# Designing a minibinder for an archaeal Mut7-C domain

A tryptophan sits on one helix of the target, an archaeal Mut7-C RNAse domain-containing protein, with two arginines and an isoleucine close by.

Target sequence: MVEMKFLTDRMLGRLTRWLRISGYDTVSVSELEFDEEEDEFMLRNLRDRILLTKDRELYRKSVKEGRKAILIRSDSLEGQMRELMERGVKFQIVMDRCSLCNTPLRKPSREEAMEVIEREKLSEDMLEFELWYCEKCRKLYWMGGHWKNMTRFLRKFES

Starting minibinder, 65 residues: PNPFQMTPDEYKEYIEKEFEELLEKYGNNKLPKSDFIEFAIFRAFLLYEDDEYEEIKAFLKKLLN

Folding the sequences together gives this model.
Amino acid sequence: MVEMKFLTDRMLGRLTRWLRISGYDTVSVSELEFDEEEDEFMLRNLRDRILLTKDRELYRKSVKEGRKAILIRSDSLEGQMRELMERGVKFQIVMDRCSLCNTPLRKPSREEAMEVIEREKLSEDMLEFELWYCEKCRKLYWMGGHWKNMTRFLRKFES
Amino acid sequence: PNPFQMTPDEYKEYIEKEFEELLEKYGNNKLPKSDFIEFAIFRAFLLYEDDEYEEIKAFLKKLLN
Repeated sequence: MVEMKFLTDRMLGRLTRWLRISGYDTVSVSELEFDEEEDEFMLRNLRDRILLTKDRELYRKSVKEGRKAILIRSDSLEGQMRELMERGVKFQIVMDRCSLCNTPLRKPSREEAMEVIEREKLSEDMLEFELWYCEKCRKLYWMGGHWKNMTRFLRKFES
Repeated sequence: PNPFQMTPDEYKEYIEKEFEELLEKYGNNKLPKSDFIEFAIFRAFLLYEDDEYEEIKAFLKKLLN
């Protein structure tokens, strides 16, 4: 089964976060180090990924060179998400990947969870949730009761 | 309300009002407060640009005091 993977330009920060929380492997150009100019890097590298860009010139060059690319036209996050849904992206909230850094999430040890709880001054009762952990960011994720509203909103996009 | 349609200031005001209602219901119980505030911070992370998000995060962290 082929899963969509993305490379996003610097202007698509919020869309990148939504793609990651929806489970898609998404690399942002803003997180990479390279010697060449940014547009040249995106044209030539990580070509196994679909390039997402608002830059019409970069898009045109990408298509000319056979790179998979999608031109994002909307300035609003909602509009950008709708554009991707038309191309088969499903926006949902899953605990597969860190929305901050793209690292796959895992279950924390109790020690790891307590370190975060103490550092962030959270309630120890957070241990009652099912927890996910980003090893790179040292951040906890959980599905509290408030996610129902966001999930309901996302279902409106699908209809 | 639609989470995609609030400005940063409207979002802060909306969350503050909901937090005040939560405090009336649960008093000093830390779990509902932490869960609510951290969800509100994460919701902001998904919805706002980096500088707006950092402003909202700082505001919301102060509500726990």

That tryptophan is target W18, and its neighbours are R14, R17 and I21. The binder meets them with its second helix and nearby residues. All structures and outcomes here are computed predictions, not measurements.

Each trial mutates the parent, the best design so far. Mutated residues always belong to the binder, and the partners they touch belong to the target.

## Trial 1: K30E+S34H+F45M

In helix 2, K30 and S34 graze the region around target S123, while F45 packs against R17, S99 and L100. Should this be considered a gain-of-binding variant?

Prediction: No, it loses heavily in modelled binding. No reliable pose emerges, so the damage cannot be traced to one mutation.

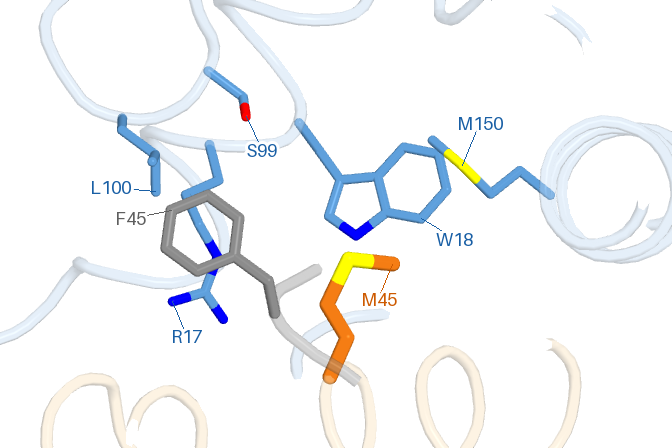
F45M beside target R17, S99 and L100, with the old side chain gray, the new one orange and target residues blue. Dashes in these pictures mark polar contacts in a single prediction; a bond that most other predictions lack is treated as absent in the text.

## Trial 2: Q5R

Q5, in the binder's opening loop, has no lasting contact with the target. Would you expect Q5R to help engagement?

Prediction: No, computed engagement seems unaffected, and the parent stays. Arginine finds no steady partner either, which probably explains why.

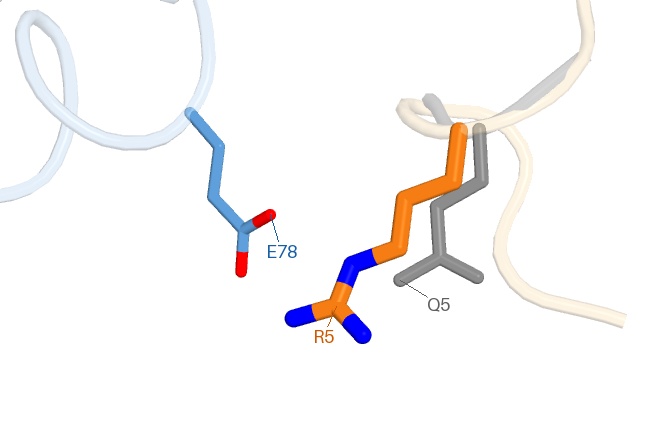
Q5R near target E78.

## Trial 3: F4M+E49F+D50S+K61A

Loop residue F4 nestles among target W18, L77, M81, F153 and F157. Binder E49 and D50 form salt bridges with R14 and R17, respectively, and K61 brushes target E120. Does the variant bind more tightly or more loosely?

Prediction: Far more loosely in the model, with no dependable pose. Losing an aromatic anchor and two charge pairs could each contribute.

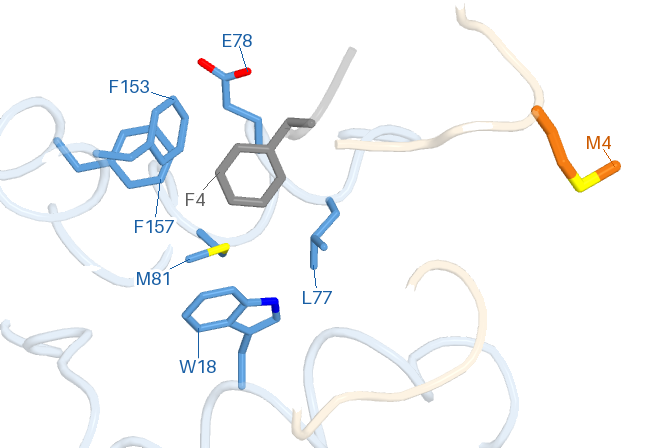
F4M laid onto the parent's pose, among target W18, L77, F153 and F157.

## Trial 4: S34D

S34, in helix 2, only skims target L122, S123 and M126. Is S34D a gain, a loss or neutral for binding?

Prediction: A predicted gain, and it becomes the parent. D34 packs against L122 and hydrogen-bonds to the S123 backbone, while binder K30 and L31 gain contacts with the same loop. A carboxylate is a good acceptor for backbone NH groups and probably secures this end of the helix.

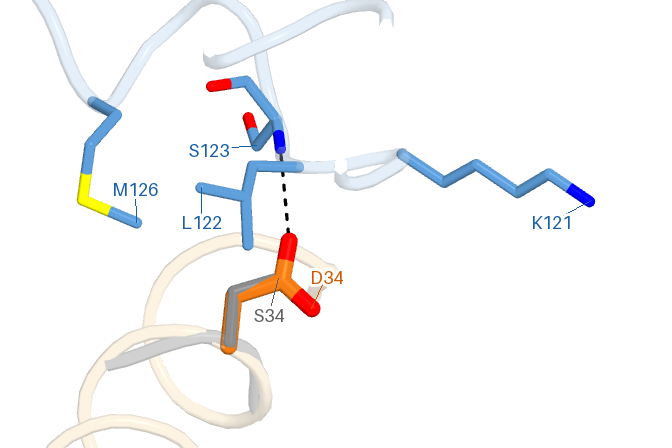
S34D beside target K121, L122, S123 and M126.

## Trial 5: P3W+F36L+F42M

Loop residue P3 rests on target F153. In helix 2, F36 meets target H146, and F42 meets I21, S99, Y141 and W147. Should this count as a gain-of-binding variant?

Prediction: No, predicted binding falls sharply, and no convincing pose remains. Removing two rings may hollow out the interface, though the bulky new W3 could also interfere.

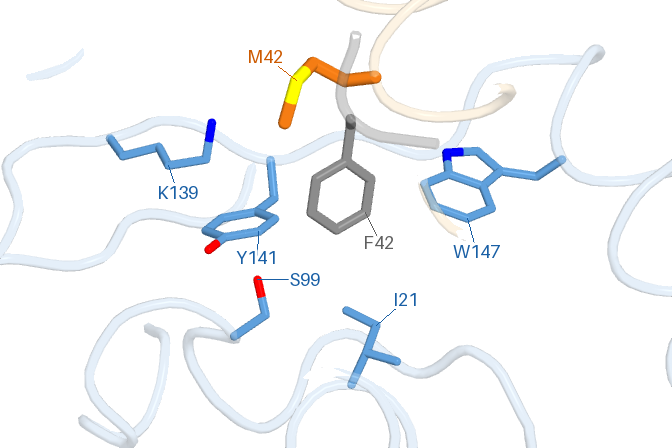
F42M laid onto the parent's pose, near target I21, Y141 and W147.

## Trial 6: F45E+Y48F+K57R+A58K

F45 lies against target R17, S99 and L100, and the backbone of loop residue Y48 bonds to R17. In helix 3, K57 and A58 lack steady partners. Would you expect these mutations to help engagement?

Prediction: Yes, they are expected to help, and all four carry forward. E45 retains its L100 contact and backbone bond to R17, adding a salt bridge with target K139. Binder R57 and K61 both pair with target E120. F48 loses its backbone bond, and K58 stays unengaged. The new charge pairs plausibly explain the gain, but no mutation is tested alone.

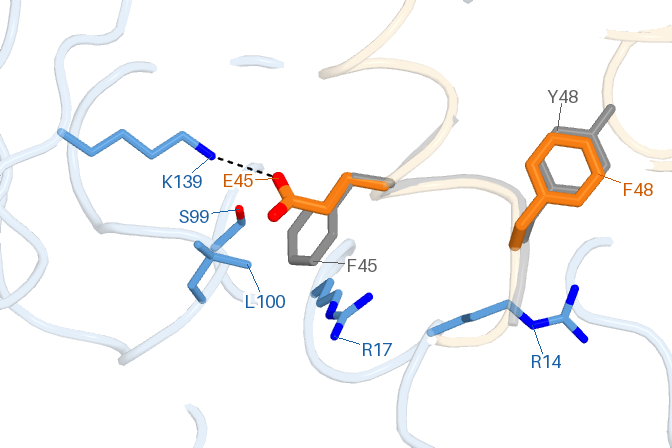
F45E+Y48F near target R14, R17, L100 and K139.

## Trial 7: D34L+E38D

Both helix 2 residues touch target L122; D34 also bonds to the S123 backbone, and E38 leans on W142. Is binding tighter or looser than the parent's?

Prediction: Much looser, as modelled, with no trustworthy pose. Leucine's side chain cannot hydrogen-bond, and aspartate has less reach than glutamate. Either could matter.

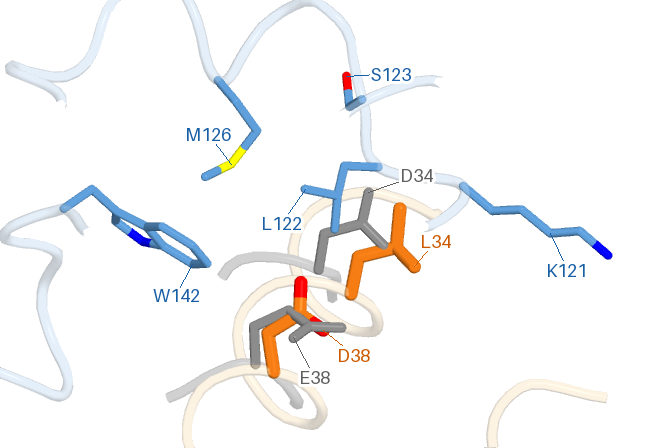
D34L+E38D beside target L122, S123 and W142.

## Trial 8: D34Y+E45I+F48W+D50Q

D34 holds the target's S123 backbone, E45 pairs with K139, and D50 pairs with R17. F48 lightly touches target R14 and R17. Which label fits: gain, loss or neutral?

Prediction: A large predicted loss, and the binder cannot be placed reliably. Removing three acidic contacts while adding bulk may be too much, but the effects cannot be separated.

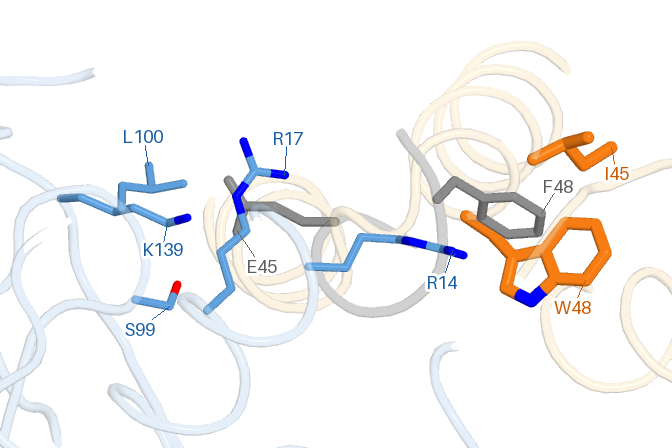
E45I+F48W laid onto the parent's pose, near target R14, R17 and K139.

## Trial 9: L31K+D34N+E45H

L31, early in helix 2, covers target S123, D125, M126 and F129. D34 bonds to the S123 backbone, and E45 pairs with K139. Should this be considered a gain-of-binding variant?

Prediction: No, it is predicted to lose binding. K31 has no stable contact, N34 loses the hydrogen bond, and H45 lacks the salt bridge. Binder K30 also releases target K121 to S123, suggesting that these loop contacts depend on one another.

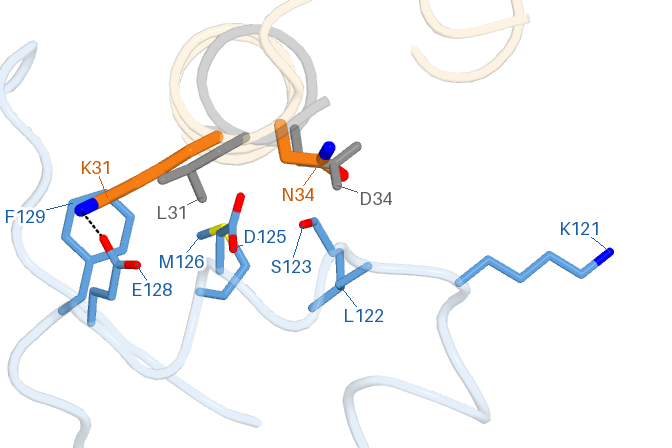
L31K+D34N beside target L122, S123, M126 and F129.

## Trial 10: P3V+R43F

P3 touches target F153, while R43, in helix 2, has no consistent partner in this parent. Would you expect the pair of mutations to help engagement?

Prediction: Yes, modelled engagement improves, and both are kept. V3 preserves the F153 contact, and F43 packs against target W18 and F153. A ring probably suits this aromatic patch better than a charge does, although V3 may contribute.

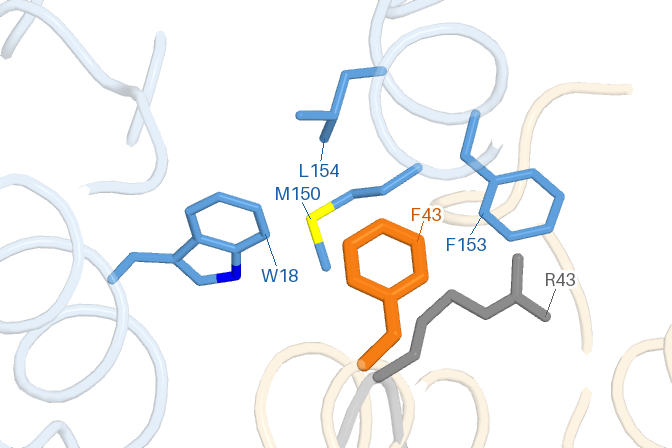
R43F among target W18, M150 and F153.

## Trial 11: N2H+E45F+L46V

Loop residue N2 hydrogen-bonds to target E78, and E45 pairs with K139. L46, late in helix 2, fits against target R17, W18 and I21. Does the variant bind more tightly or more loosely?

Prediction: More loosely, by computation. H2 switches to target K156, F45 trades the salt bridge for packing, and V46 no longer reaches R17. The lost charge pair and shorter side chain are both plausible causes.

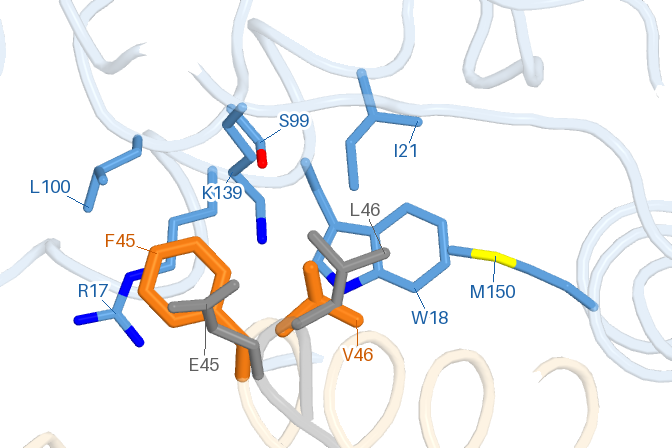
E45F+L46V near target R17, W18, I21 and K139.

## Trial 12: L46D

Besides packing against target R17, W18 and I21, L46 hydrogen-bonds to W18 through its backbone. Is L46D a gain, a loss or neutral?

Prediction: A severe loss of predicted binding, leaving no credible pose. Despite the nearby arginine, this spot is largely nonpolar, and stripping water from a carboxylate to bury it there is probably costly.

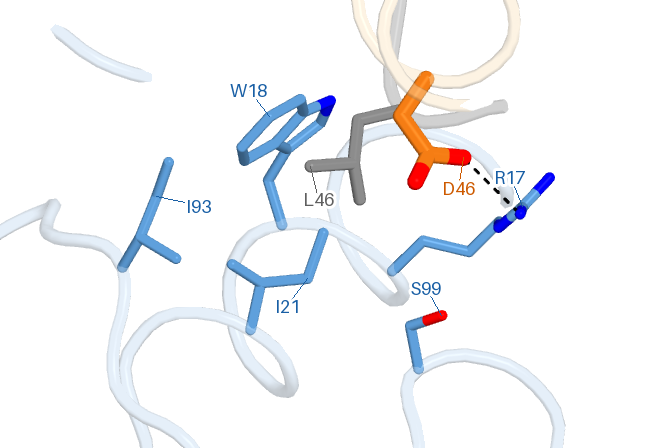
L46D beside target R17, W18 and I21.

## Trial 13: F39Y+L46R

F39, midway along helix 2, touches target M150, and L46 sits against R17, W18 and I21. Should this count as a gain-of-binding variant?

Prediction: No, computed binding drops steeply. Y39 still meets M150, and R46 even adds hydrogen bonds to target S99 and Y141, but binder F4, F42 and E49 each lose some packing. The contacts alone do not explain so large a drop. Burying a positive charge near target R17 may be responsible, though Y39 cannot be cleared.

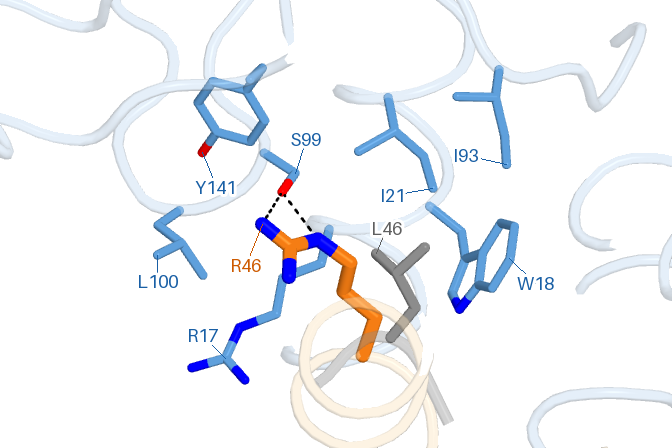
L46R among target R17, W18, S99 and Y141.

## Trial 14: L31N+D35N

L31 lies across target S123, D125, M126 and F129. D35, a helical turn away, touches F129, G144 and H146 and hydrogen-bonds to W142 and the G145 backbone. Would you expect these mutations to help engagement?

Prediction: No, they are expected to hinder it greatly. N31 makes only glancing contact, N35 keeps just F129, and binder K30 lets go of its target loop. Both the lost nonpolar packing and the lost hydrogen bonds may count.

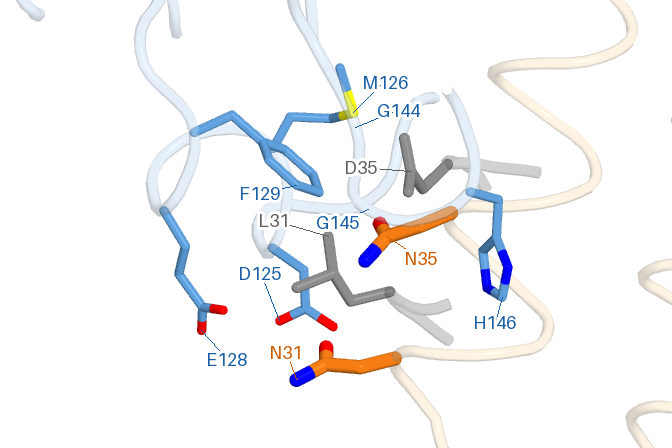
L31N+D35N near target M126, F129, G145 and H146.

## Trial 15: L23I+E38M+D50P

L23, in helix 1, has no steady target contact. E38 packs against target L122 and W142, and D50, at the start of helix 3, pairs with R17. Is binding tighter or looser than the parent's?

Prediction: Tighter in the model, and all three carry forward. M38 keeps the same partners, I23 and P50 make no lasting contact, and binder K61 gains a bond to the target's E120 backbone. The contacts offer no clear explanation. Methionine may suit its nonpolar neighbours better, and proline often fits at a helix start.

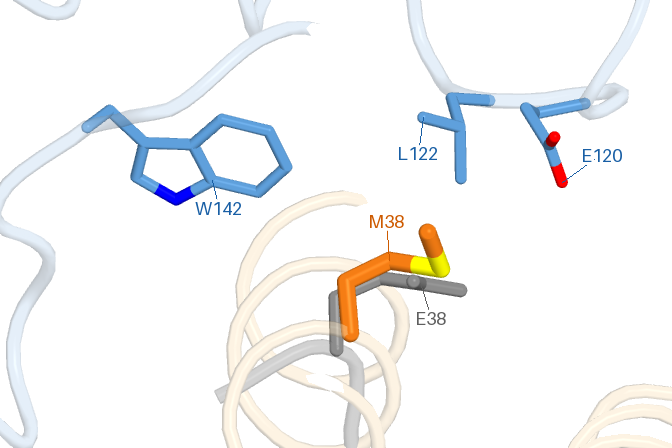
E38M beside target E120, L122 and W142.

## Trial 16: F4W+D34T+F43I

F4 contacts target W18, L77, E78 and F157. D34 bonds to the S123 backbone, and F43 spans W18 and F153. Which label fits: gain, loss or neutral?

Prediction: A predicted loss. W4 touches more of the target, but T34 lacks the backbone bond and I43 meets only M150. Wider contact at one site apparently fails to offset losses elsewhere, and may not itself be favorable.

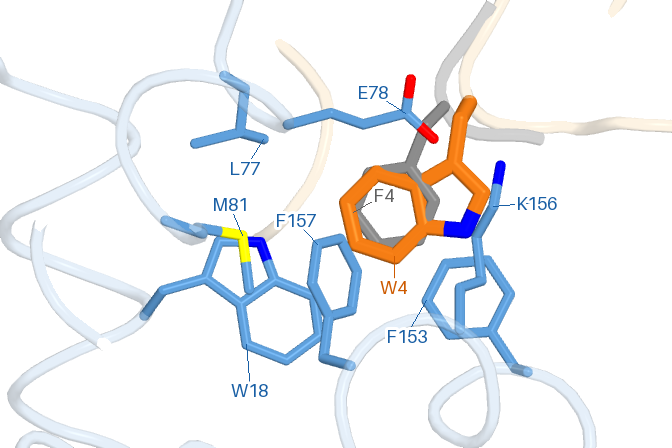
F4W among target W18, L77, M81, F153 and F157.

## Trial 17: F43V+L47W+F48I

F43 rests on target W18 and F153. Where helix 2 ends, the backbones of L47 and F48 bond to target R14 and R17, respectively. Should this be considered a gain-of-binding variant?

Prediction: No, modelled binding weakens. W47 reaches target W18, L77 and F153, but V43 and I48 make only faint contact, and binder N2, V3 and F4 each lose a partner. The new tryptophan may crowd the opening loop while valine leaves a gap.

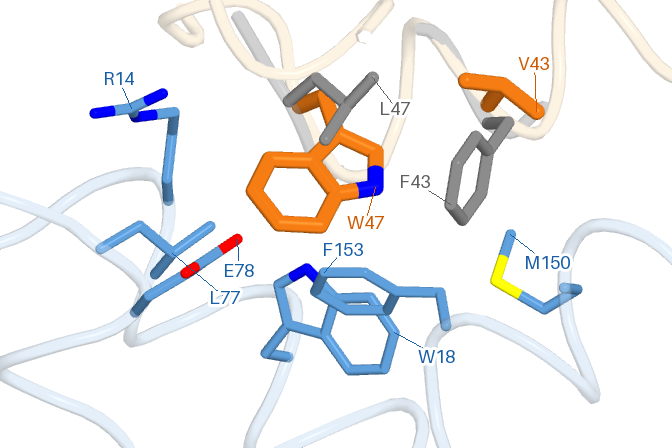
F43V+L47W near target W18, L77, M150 and F153.

## Trial 18: F39S

F39 packs against target M150. Would you expect F39S to help engagement?

Prediction: No, predicted engagement is about the same, so the parent stays. S39 still touches M150, while binder F43 leaves W18 for target I93, W147 and T151. This repacking may compensate for the missing ring.

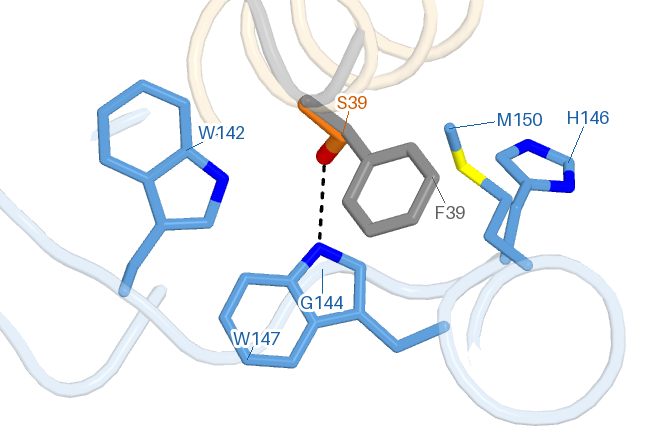
F39S near target H146, W147 and M150.

## Trial 19: L46V

L46 contacts target R17, W18 and I21. With L46V alone, is binding tighter or looser?

Prediction: Looser, as computed, so leucine stays. V46 keeps W18 and I21 but loses R17, and binder F42 loses target I93. Binder E49 gains a salt bridge with R17, apparently too little to compensate. Valine is probably too short to fill the site.

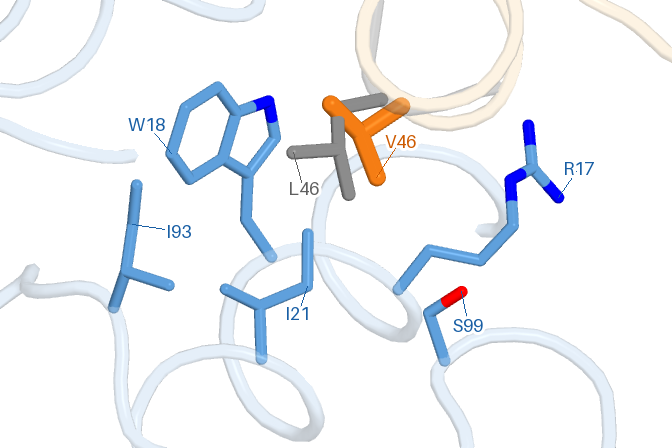
L46V beside target R17, W18, I21 and I93.

## The resulting design

The best design comes from trial 15 and carries P3V+L23I+S34D+E38M+R43F+F45E+Y48F+D50P+K57R+A58K. Its predicted binding is far better than the starting design's, and its interface is modelled with confidence.

Final sequence: PNVFQMTPDEYKEYIEKEFEELIEKYGNNKLPKDDFIMFAIFFAELLFEPDEYEEIRKFLKKLLN

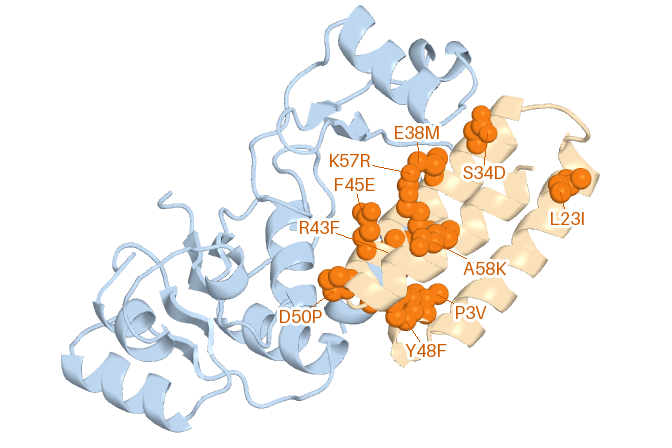
The final complex, with the target pale blue, the binder pale orange and side chains that differ from the start as orange spheres.

## What this target wants from a binder

The predictions favor a nonpolar centre around target W18, I21 and F153. The clearest case is leucine at binder position 46, where valine lowers predicted binding and aspartate lowers it greatly. Phenylalanines at binder positions 4, 42 and 43 surround it, although their support comes from combined mutations. Position 39 tolerates serine.

Along the target's loops, the predictions favor aspartate at binder position 34, bonded to the S123 backbone, the one gain shown by a single mutation. Combined trials also support binder D35 against target W142 and G145, binder L31 against M126 and F129, and a long side chain such as methionine at position 38, against L122 and W142.

At the edges, the favored design matches charges: binder E45 with target K139, binder E49 with target R14, and binder R57 and K61 with target E120. Its backbone around the end of helix 2 engages target R14, R17 and W18, and the salt bridge from position 50 can be given up.

The predictions argue against a charged or shorter side chain at position 46 and, less directly, against polar residues at 31, smaller ones at 43, or removing the acids at 34 and 35. They also disfavor bulky replacements that add contacts while established ones are lost.